User: The target is a Nudix hydrolase domain-containing protein from Actinomycetes.

Target sequence: MPRPTARVVVLDDADRLLLFSTRDEADERVRWFTPGGGVKPGETHEQAAVRELREETGLTTVSLGPEIWRGRPWVAVWKGVAREVQQRYYLARVTAFAVDTSGLEKVERAVITGHHWWTPAELAATQELLRPTGLPTLVASLLADGPPDQPITVDG

Starting binder: NDDDDEEEREIRDFIRAFFRAQEEHPEAFIRDAQPGGVINLDDLFSDDEFKNEKLFFLFIRLYEIFYPN

Modelled complex:
């Protein structure tokens, strides 16, 4: 059974966005992405979002907001079996806190190289790679207009 | 412990295989260049490199970070 992915757009009370980084050993370019991971059997996307946020950041008291973005579905074939993959992104507004990464699983420790709270100005100015595509514009719209009535389709 | 060390090595080996496969078959990683937009992992990895479902989900995680569309 394929496992869909739940992601969390974490904005603190200073409108900063939490992102994790990874290092590409081949091209050495840093990529920044939202907290999140796979939905486990018996979990909803919302339950996975809360669990992944706790594991990756230590945050235990979060009121998860709505789904705001949804990735384009795509298909992976493995051992002759086609599986549809899609990310769903949930908003979480939080009080500023110190990220505690001690709960990262081994897979995440192998991939994640750091974290940073990005201001909107930093997002708009960076030349580093951000996920999903168009993240600075997406965040600016979110801050200006609030969560959309229906999830926006994103690439990433 | 020995099980944890083996799992960590398996993860690291797969990450290297991911980037090796990307370099060897760059167009196969690009959905718009593939028939039906399908990414066929059977063409990219040997059975030795891609043994279990945990690694399948690691592939998905890496792919989403490096190929957003």
């Amino acid at each position: 059974m394929p496992r869909p992915t739940a992601r969390v757009v974490v904005l603190d009370d200073a409108d900063r966005l939490l992102l994790f980084s990874t290092r590409d050993e081949a091209d050495e370019r840093v990529r920044w992405f939202t907290p999140g991971g796979g939905v486990k059997p018996g979990e909803t996307h919302e339950q996975a979002a809360v669990r992944e946020l706790r594991e990756e950041t230590g945050l235990t008291t979060v009121s998860l907001g709505p789904e705001i973005w949804r990735g384009r579905p795509w298909v992976a074939v493995w051992k002759g079996v086609a599986r549809e993959v899609q990310q769903r992104y949930y908003l979480a507004r939080v009080t500023a806190f110190a990220v505690d990464t001690s709960g990262l699983e081994k897979v995440e420790r192998a991939v994640i190289t750091g974290h940073h709270w990005w201001t909107p100005a930093e997002l708009a100015a960076t030349q580093e790679l951000l996920r999903p595509t168009g993240l600075p514009t997406l965040v600016a719209s979110l801050l200006a207009d609030g969560p959309p009535d229906q999830p926006i389709t994103v690439d990433g | 412990n020995d099980d944890d060390d083996e799992e960590e090595r398996e993860i690291r080996d797969f990450i290297r295989a991911f980037f090796r496969a990307q370099e060897e078959h760059p167009e196969a990683f690009i959905r718009d260049a593939q028939p039906g937009g399908v990414i066929n992992l059977d063409d990219l990895f040997s059975d030795d490199e891609f043994k279990n479902e945990k690694l399948f989900f690691l592939f998905i995680r890496l792919y989403e970070i490096f190929y957003p569309n």

Model: All structures and binding effects here are inferred by computation, not measured.

User: The first trial makes the binder swaps p.Asn40Phe and p.Leu41Ser. Asn40, on the binder's strand, rests against target Val77, and Leu41, just beyond it, hydrogen-bonds to Val77 backbone to backbone. What happens?

Model: Computed binding goes down sharply, so the starting design remains the reference. Binder Phe40 forms backbone bonds with target Val75 and Val77, while Ser41 hardly reaches Val77. The strand pairing seems to shift, though neither swap can be blamed alone.

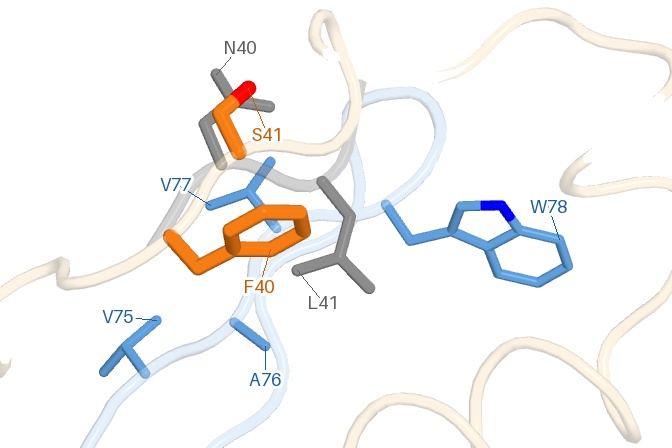
Swaps p.Asn40Phe and p.Leu41Ser, old side chains gray and new ones orange, with target Val75 to Trp78 in blue. Throughout, dashed lines are the polar contacts of just the one model drawn; the discussion ignores those that don't recur across predictions.

User: What about p.Phe50Tyr with p.Asn69Leu? These loop residues touch target Trp78 and Asp155, respectively.

Model: Computed binding is about level, and neither swap is kept. Binder Tyr50 still meets target Trp78, suggesting room for a hydroxyl, while Leu69 only grazes target Thr133 and Asp155.

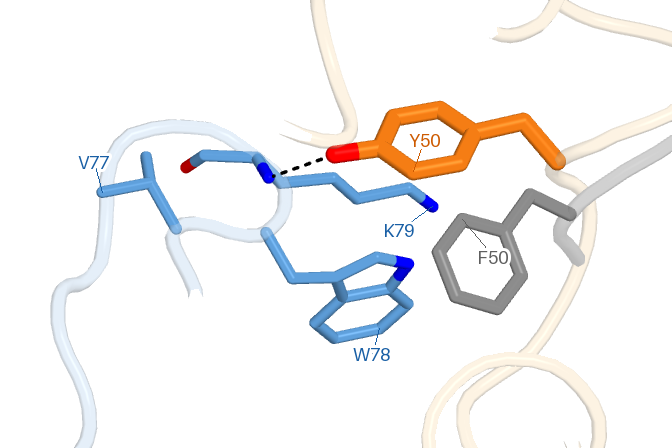
Swap p.Phe50Tyr beside target Val77, Trp78 and Lys79.

User: And p.Glu64Trp, in the binder's third helix, where the glutamate lies against target Gln87?

Model: It is predicted to bind about as well, so the reference stands. The tryptophan keeps that contact and also reaches target Arg7, Phe33, Arg131 and Gly156. Touching more surface does not by itself improve a design.

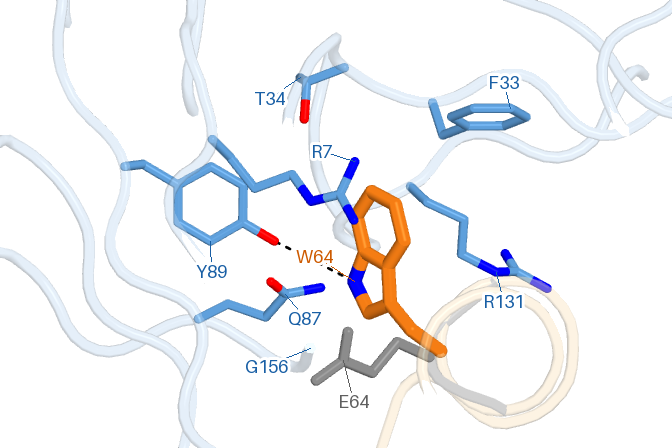
Swap p.Glu64Trp among target Arg7, Phe33, Gln87, Arg131 and Gly156.

User: How does p.Leu41Tyr fare? The leucine makes that backbone bond to target Val77.

Model: Computed binding hardly moves, and leucine stays. The tyrosine preserves the bond and leans on target Trp78, while binder Phe50 loses its contact there. Another large, mostly nonpolar side chain appears acceptable.

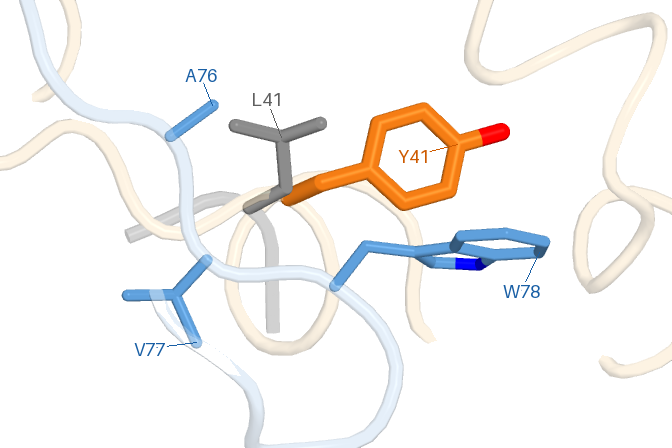
Swap p.Leu41Tyr with target Ala76, Val77 and Trp78.

User: Next come p.Arg31Trp and p.Pro68Lys. Binder Arg31, in the second helix, touches target Trp74. Pro68, in the binder's tail, touches target Arg131 and bonds to the backbone of target Gly156.

Model: The reference holds, with computed binding essentially unchanged. The new tryptophan lies against target Arg72 and Trp74. The lysine forms salt bridges with target Asp24 and Asp27 but sits near the target's own Arg31, so attraction and repulsion may offset each other.

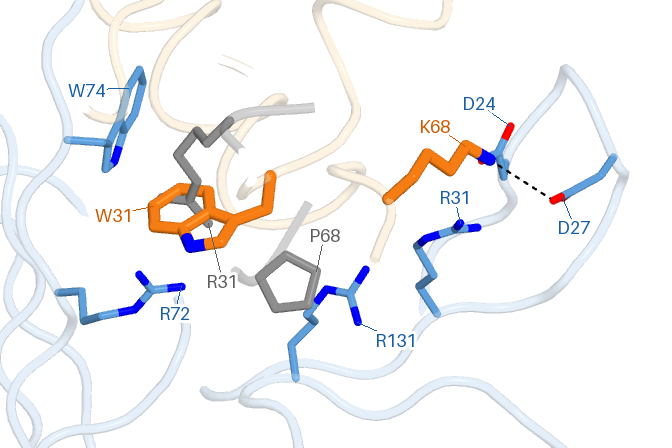
Swaps p.Pro68Lys and p.Arg31Trp, with the old binder overlaid on the new pose, near target Asp24, Asp27, Arg31, Arg72 and Trp74.

User: What of p.Asn40Asp with p.Phe57Leu? The asparagine contacts target Val77, and the phenylalanine, in the third helix, contacts target Arg3.

Model: This pair is predicted to bind much like the reference and is set aside. The aspartate keeps the Val77 contact, while the leucine merely brushes target Pro4. The ring against Arg3 therefore seems dispensable.

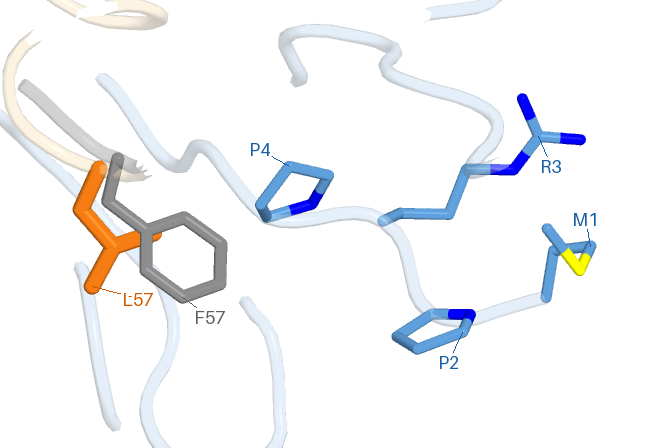
Swap p.Phe57Leu near target Met1 to Pro4.

User: Suppose the swap is p.Leu41Glu, again at the residue bonded to target Val77.

Model: It is predicted to bind far worse and is dropped. The glutamate retains the backbone bond and touches target Ala76, but binder Val38 and Asp42 lose contact with target Val77 and Lys79, respectively. Since tyrosine is tolerated and the serine-containing variant is not, this position probably needs nonpolar bulk.

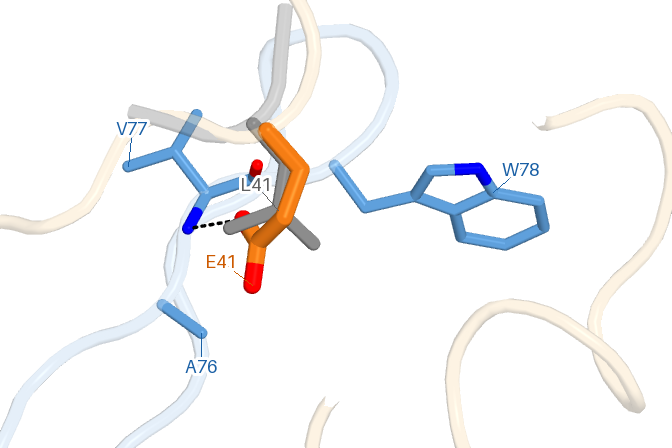
Swap p.Leu41Glu with target Ala76, Val77 and Trp78.

User: How about p.Arg61Asn and p.Ile65Glu in the third helix? The arginine forms a salt bridge with target Glu108. The isoleucine sits against target Arg31 and Phe33, and its backbone bonds to target Arg131.

Model: Computed binding goes down steeply, and both are discarded. Binder Asn61 loses the bridge and makes only glancing contacts, while Glu65 keeps just target Phe33. Shortening one side chain and putting a charge beside an aromatic ring could each be costly, but this trial cannot separate them.

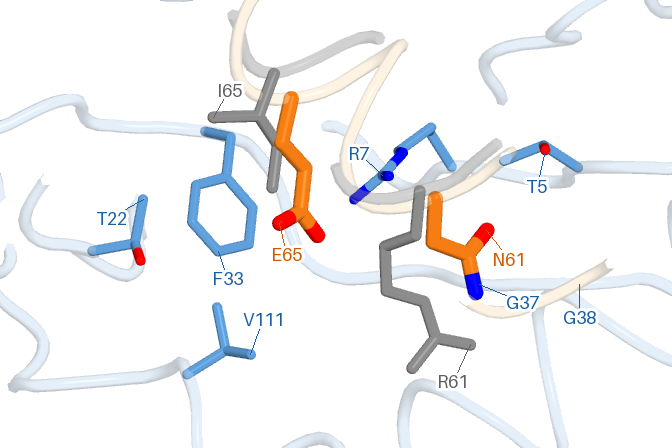
Swaps p.Ile65Glu and p.Arg61Asn among target Thr5, Arg7, Thr22, Phe33 and Val111.

User: Then p.Arg12Glu with p.Asp42Ala? In the binder's first helix, Arg12 scarcely meets target Ala110. Binder loop residue Asp42 touches target Trp78 and Lys79 and hydrogen-bonds to the backbone of Lys79 and Gly80.

Model: The variant is predicted to bind worse, so the reference stays. Binder Glu12 has no stable contact, and Ala42 only skims target Val77 and Trp78. Losing the aspartate's hydrogen bonds is the likelier cause, although that swap is not tested alone.

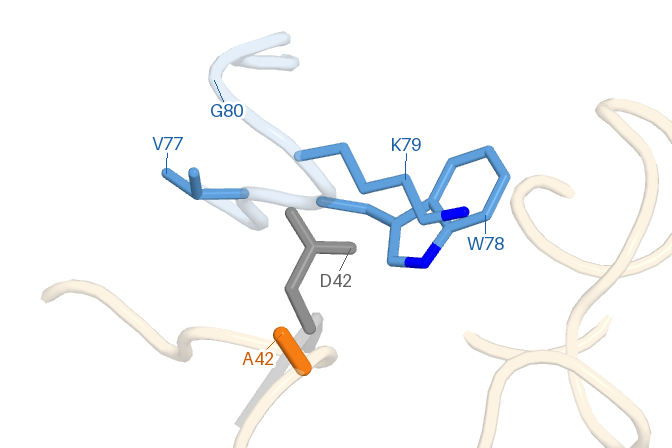
Swap p.Asp42Ala beside target Val77 to Gly80.

User: What does p.Tyr67Ala do? This tail tyrosine has no lasting contact with the target.

Model: Computed binding goes up, making this the new reference. The alanine has no steady partner either, so local contacts do not explain the gain. Elsewhere, binder Gly37 gains a backbone bond with target Val75 and binder Phe59 meets target Trp74, but both changes also appear in variants that do not improve.

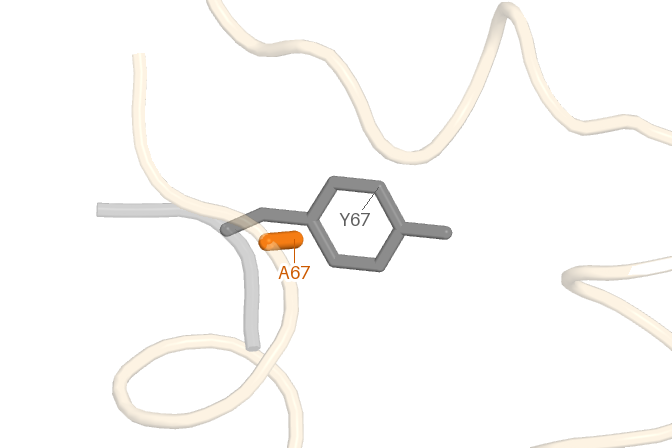
Swap p.Tyr67Ala, with no target residue near enough to draw.

User: On that reference, what about p.Glu8Tyr? The glutamate, in the first helix, lies against target Lys106.

Model: There is no real change in computed binding, and the swap is left out. Tyrosine touches the same lysine, suggesting that this contact does not require a negative charge.

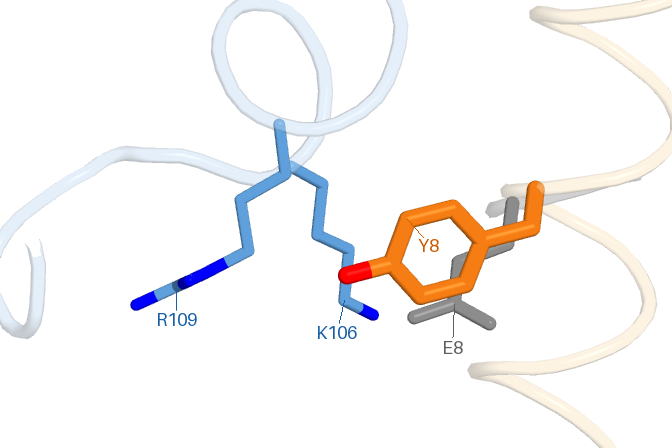
Swap p.Glu8Tyr near target Lys106 and Arg109.

User: Now take p.Asp32Ala and p.Phe57Glu. The aspartate, in the second helix, forms a salt bridge with target Arg72, and the phenylalanine rests on target Arg3.

Model: This design is predicted to bind better, and both swaps join the reference. Binder Ala32 gives up its bridge and only grazes target Trp74. Binder Glu57 forms a salt bridge with target Arg3, which binder Ile60 now touches too. Charge pairing plausibly helps, given that leucine at 57 brings no evident gain, but the credit belongs to the pair.

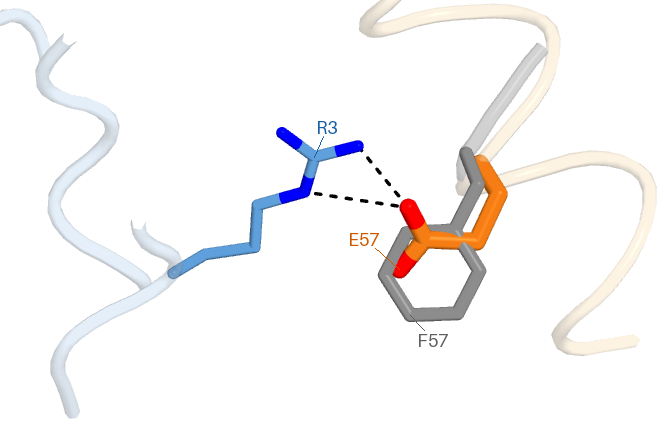
Swap p.Phe57Glu with target Arg3.

User: And p.Phe50Ile with p.Arg61Met? The phenylalanine touches target Trp78. In this reference, the arginine bridges to target Glu56 and Glu108 and lies close to target Arg7.

Model: Computed binding goes up, and both are carried forward. Binder Ile50 keeps the Trp78 contact, while Met61 settles against target Glu108, Val111 and Ile112. Methionine may suit these partly nonpolar surroundings, avoiding repulsion from Arg7 while offering reach that asparagine lacks. Neither swap is isolated, however.

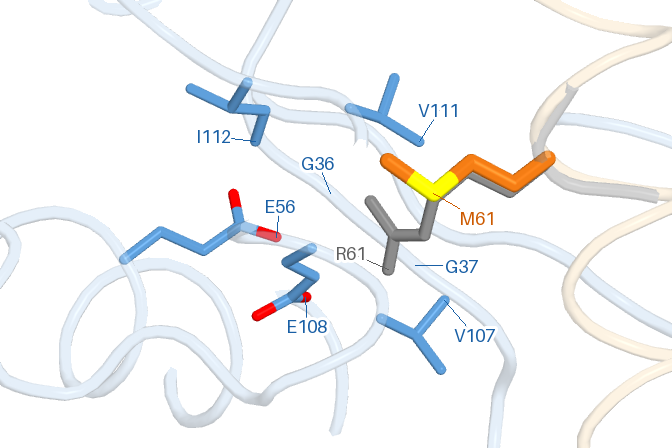
Swap p.Arg61Met among target Glu56, Glu108, Val111 and Ile112.

User: What follows from p.Tyr63Phe and p.Asn69Gln? The third-helix tyrosine contacts target Trp74, and the terminal asparagine's backbone now bonds to target Arg131 and Thr133.

Model: Computed binding stays about the same, so neither is adopted. The phenylalanine still meets Trp74, which suggests the hydroxyl adds little. The glutamine touches Arg131 and Thr133 without those hydrogen bonds.

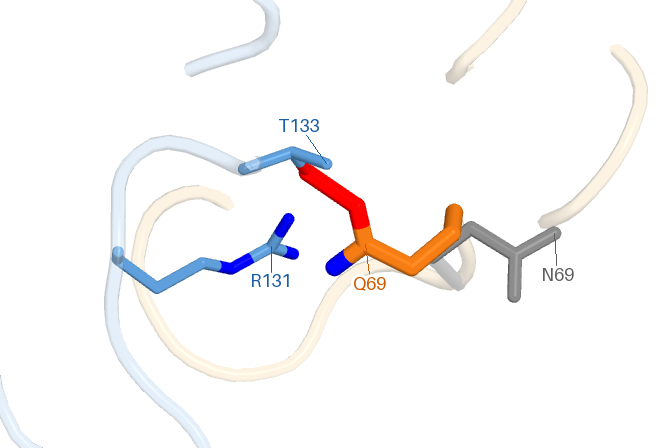
Swap p.Asn69Gln beside target Arg131 and Thr133.

User: What if p.Tyr63Phe, at that same Trp74 contact, comes with p.Ala67Glu? The alanine now just brushes target Arg131.

Model: It is predicted to bind about equally well, leaving the reference in place. Binder Phe63 stays on target Trp74, and binder Glu67 forms a salt bridge with target Arg131. In a presumably mobile tail, that bridge may only repay the cost of shedding water.

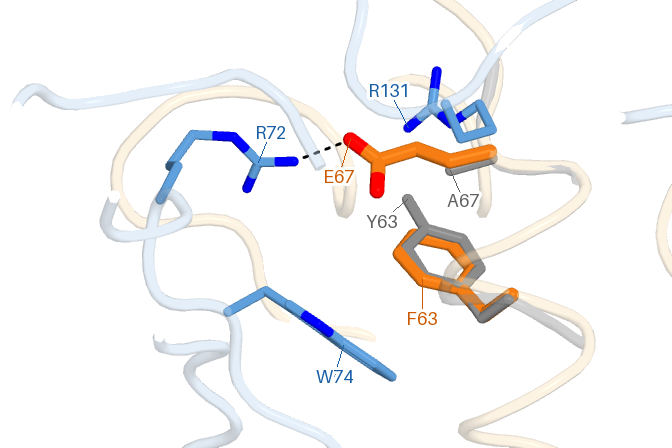
Swaps p.Ala67Glu and p.Tyr63Phe near target Arg72, Trp74 and Arg131.

User: How about p.Glu64Asp with p.Ala67Glu? Binder Glu64 now hydrogen-bonds to target Thr5, bridges to Arg7 and touches Gln87. Its backbone bonds to target Arg131, which the alanine grazes.

Model: Computed binding holds roughly steady, and the pair is not kept. The shorter aspartate loses target Thr5 and Arg7, retains Gln87 and Arg131, and hydrogen-bonds to Trp74. Binder Glu67 again bridges to Arg131, so the gains and losses may balance.

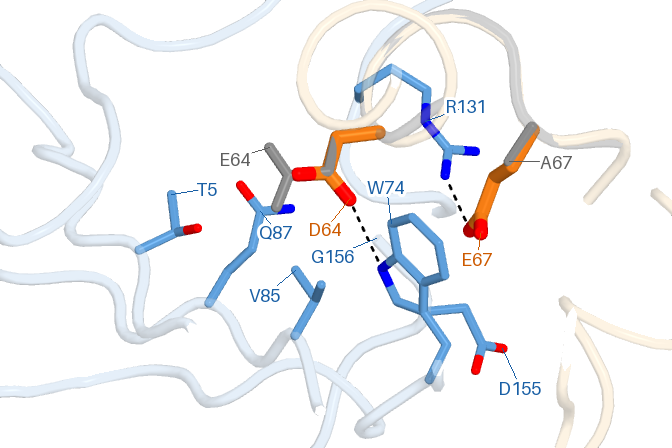
Swaps p.Glu64Asp and p.Ala67Glu among target Thr5, Trp74, Gln87 and Arg131.

User: And p.Ile11Asp with p.Val38Ile? The first-helix isoleucine touches target Lys106 and Val107, and the strand valine touches target Val75.

Model: Little changes in computed binding, and the reference is retained. Binder Asp11 keeps only target Val107, while binder Ile38 still meets target Val75. Both sites seem to allow some variation.

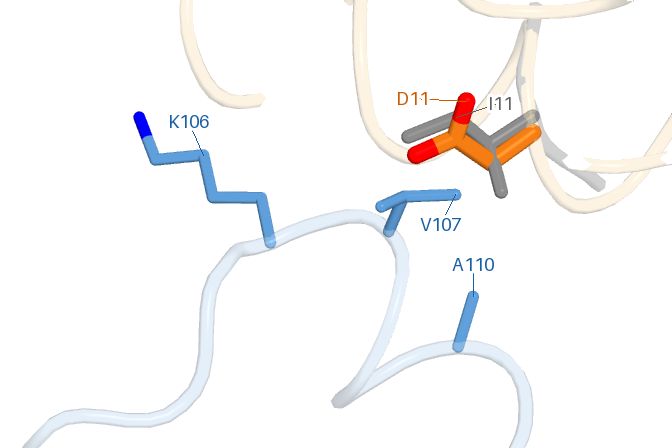
Swap p.Ile11Asp near target Lys106, Val107 and Ala110.

User: Which design is best overall?

Model: The one carrying p.Asp32Ala, p.Phe50Ile, p.Phe57Glu, p.Arg61Met and p.Tyr67Ala. It is predicted to bind far better than the start, with a confidently modelled interface.

Final binder: NDDDDEEEREIRDFIRAFFRAQEEHPEAFIRAAQPGGVINLDDLFSDDEIKNEKLFELFIMLYEIFAPN

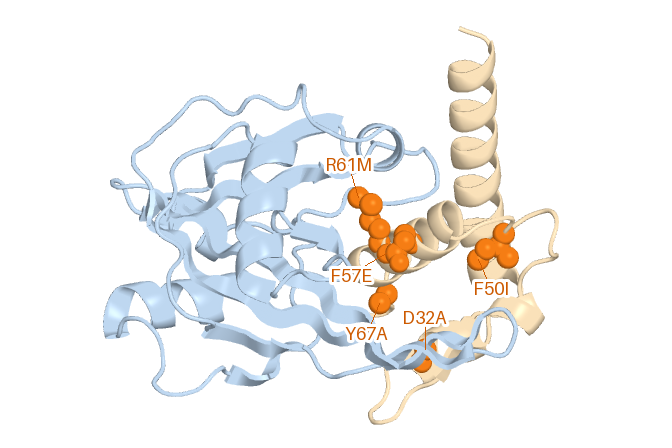
The whole final complex, with the target pale blue, the binder pale orange and side chains that differ from the start as orange spheres.

User: What does this target want from a binder?

Model: The predictions favor a short binder strand and its flanks, positions 37 to 41, pairing with the backbone of target Val75 and Val77. They prefer a bulky, largely nonpolar residue at binder position 41 and probably aspartate at 42, where it bonds to the target's Lys79 and Gly80.

The binder's third helix carries much of the remaining interface. Its Phe56, Phe59, Ile60 and Tyr63 cover the patch around target Trp74 and Trp78, though only 63 is varied. Paired swaps point to glutamate at 57, facing target Arg3, and methionine at 61, against target Val111 and Ile112. Alanine or glutamate is favored over tyrosine at binder position 67, while 8, 50 and 64 accept alternatives.

The predictions argue against glutamate at binder position 41 and, less certainly because they come in pairs, against phenylalanine at 40 with serine at 41, alanine at 42, and asparagine at 61 with glutamate at 65. Extra salt bridges from the tail bring no clear computed benefit.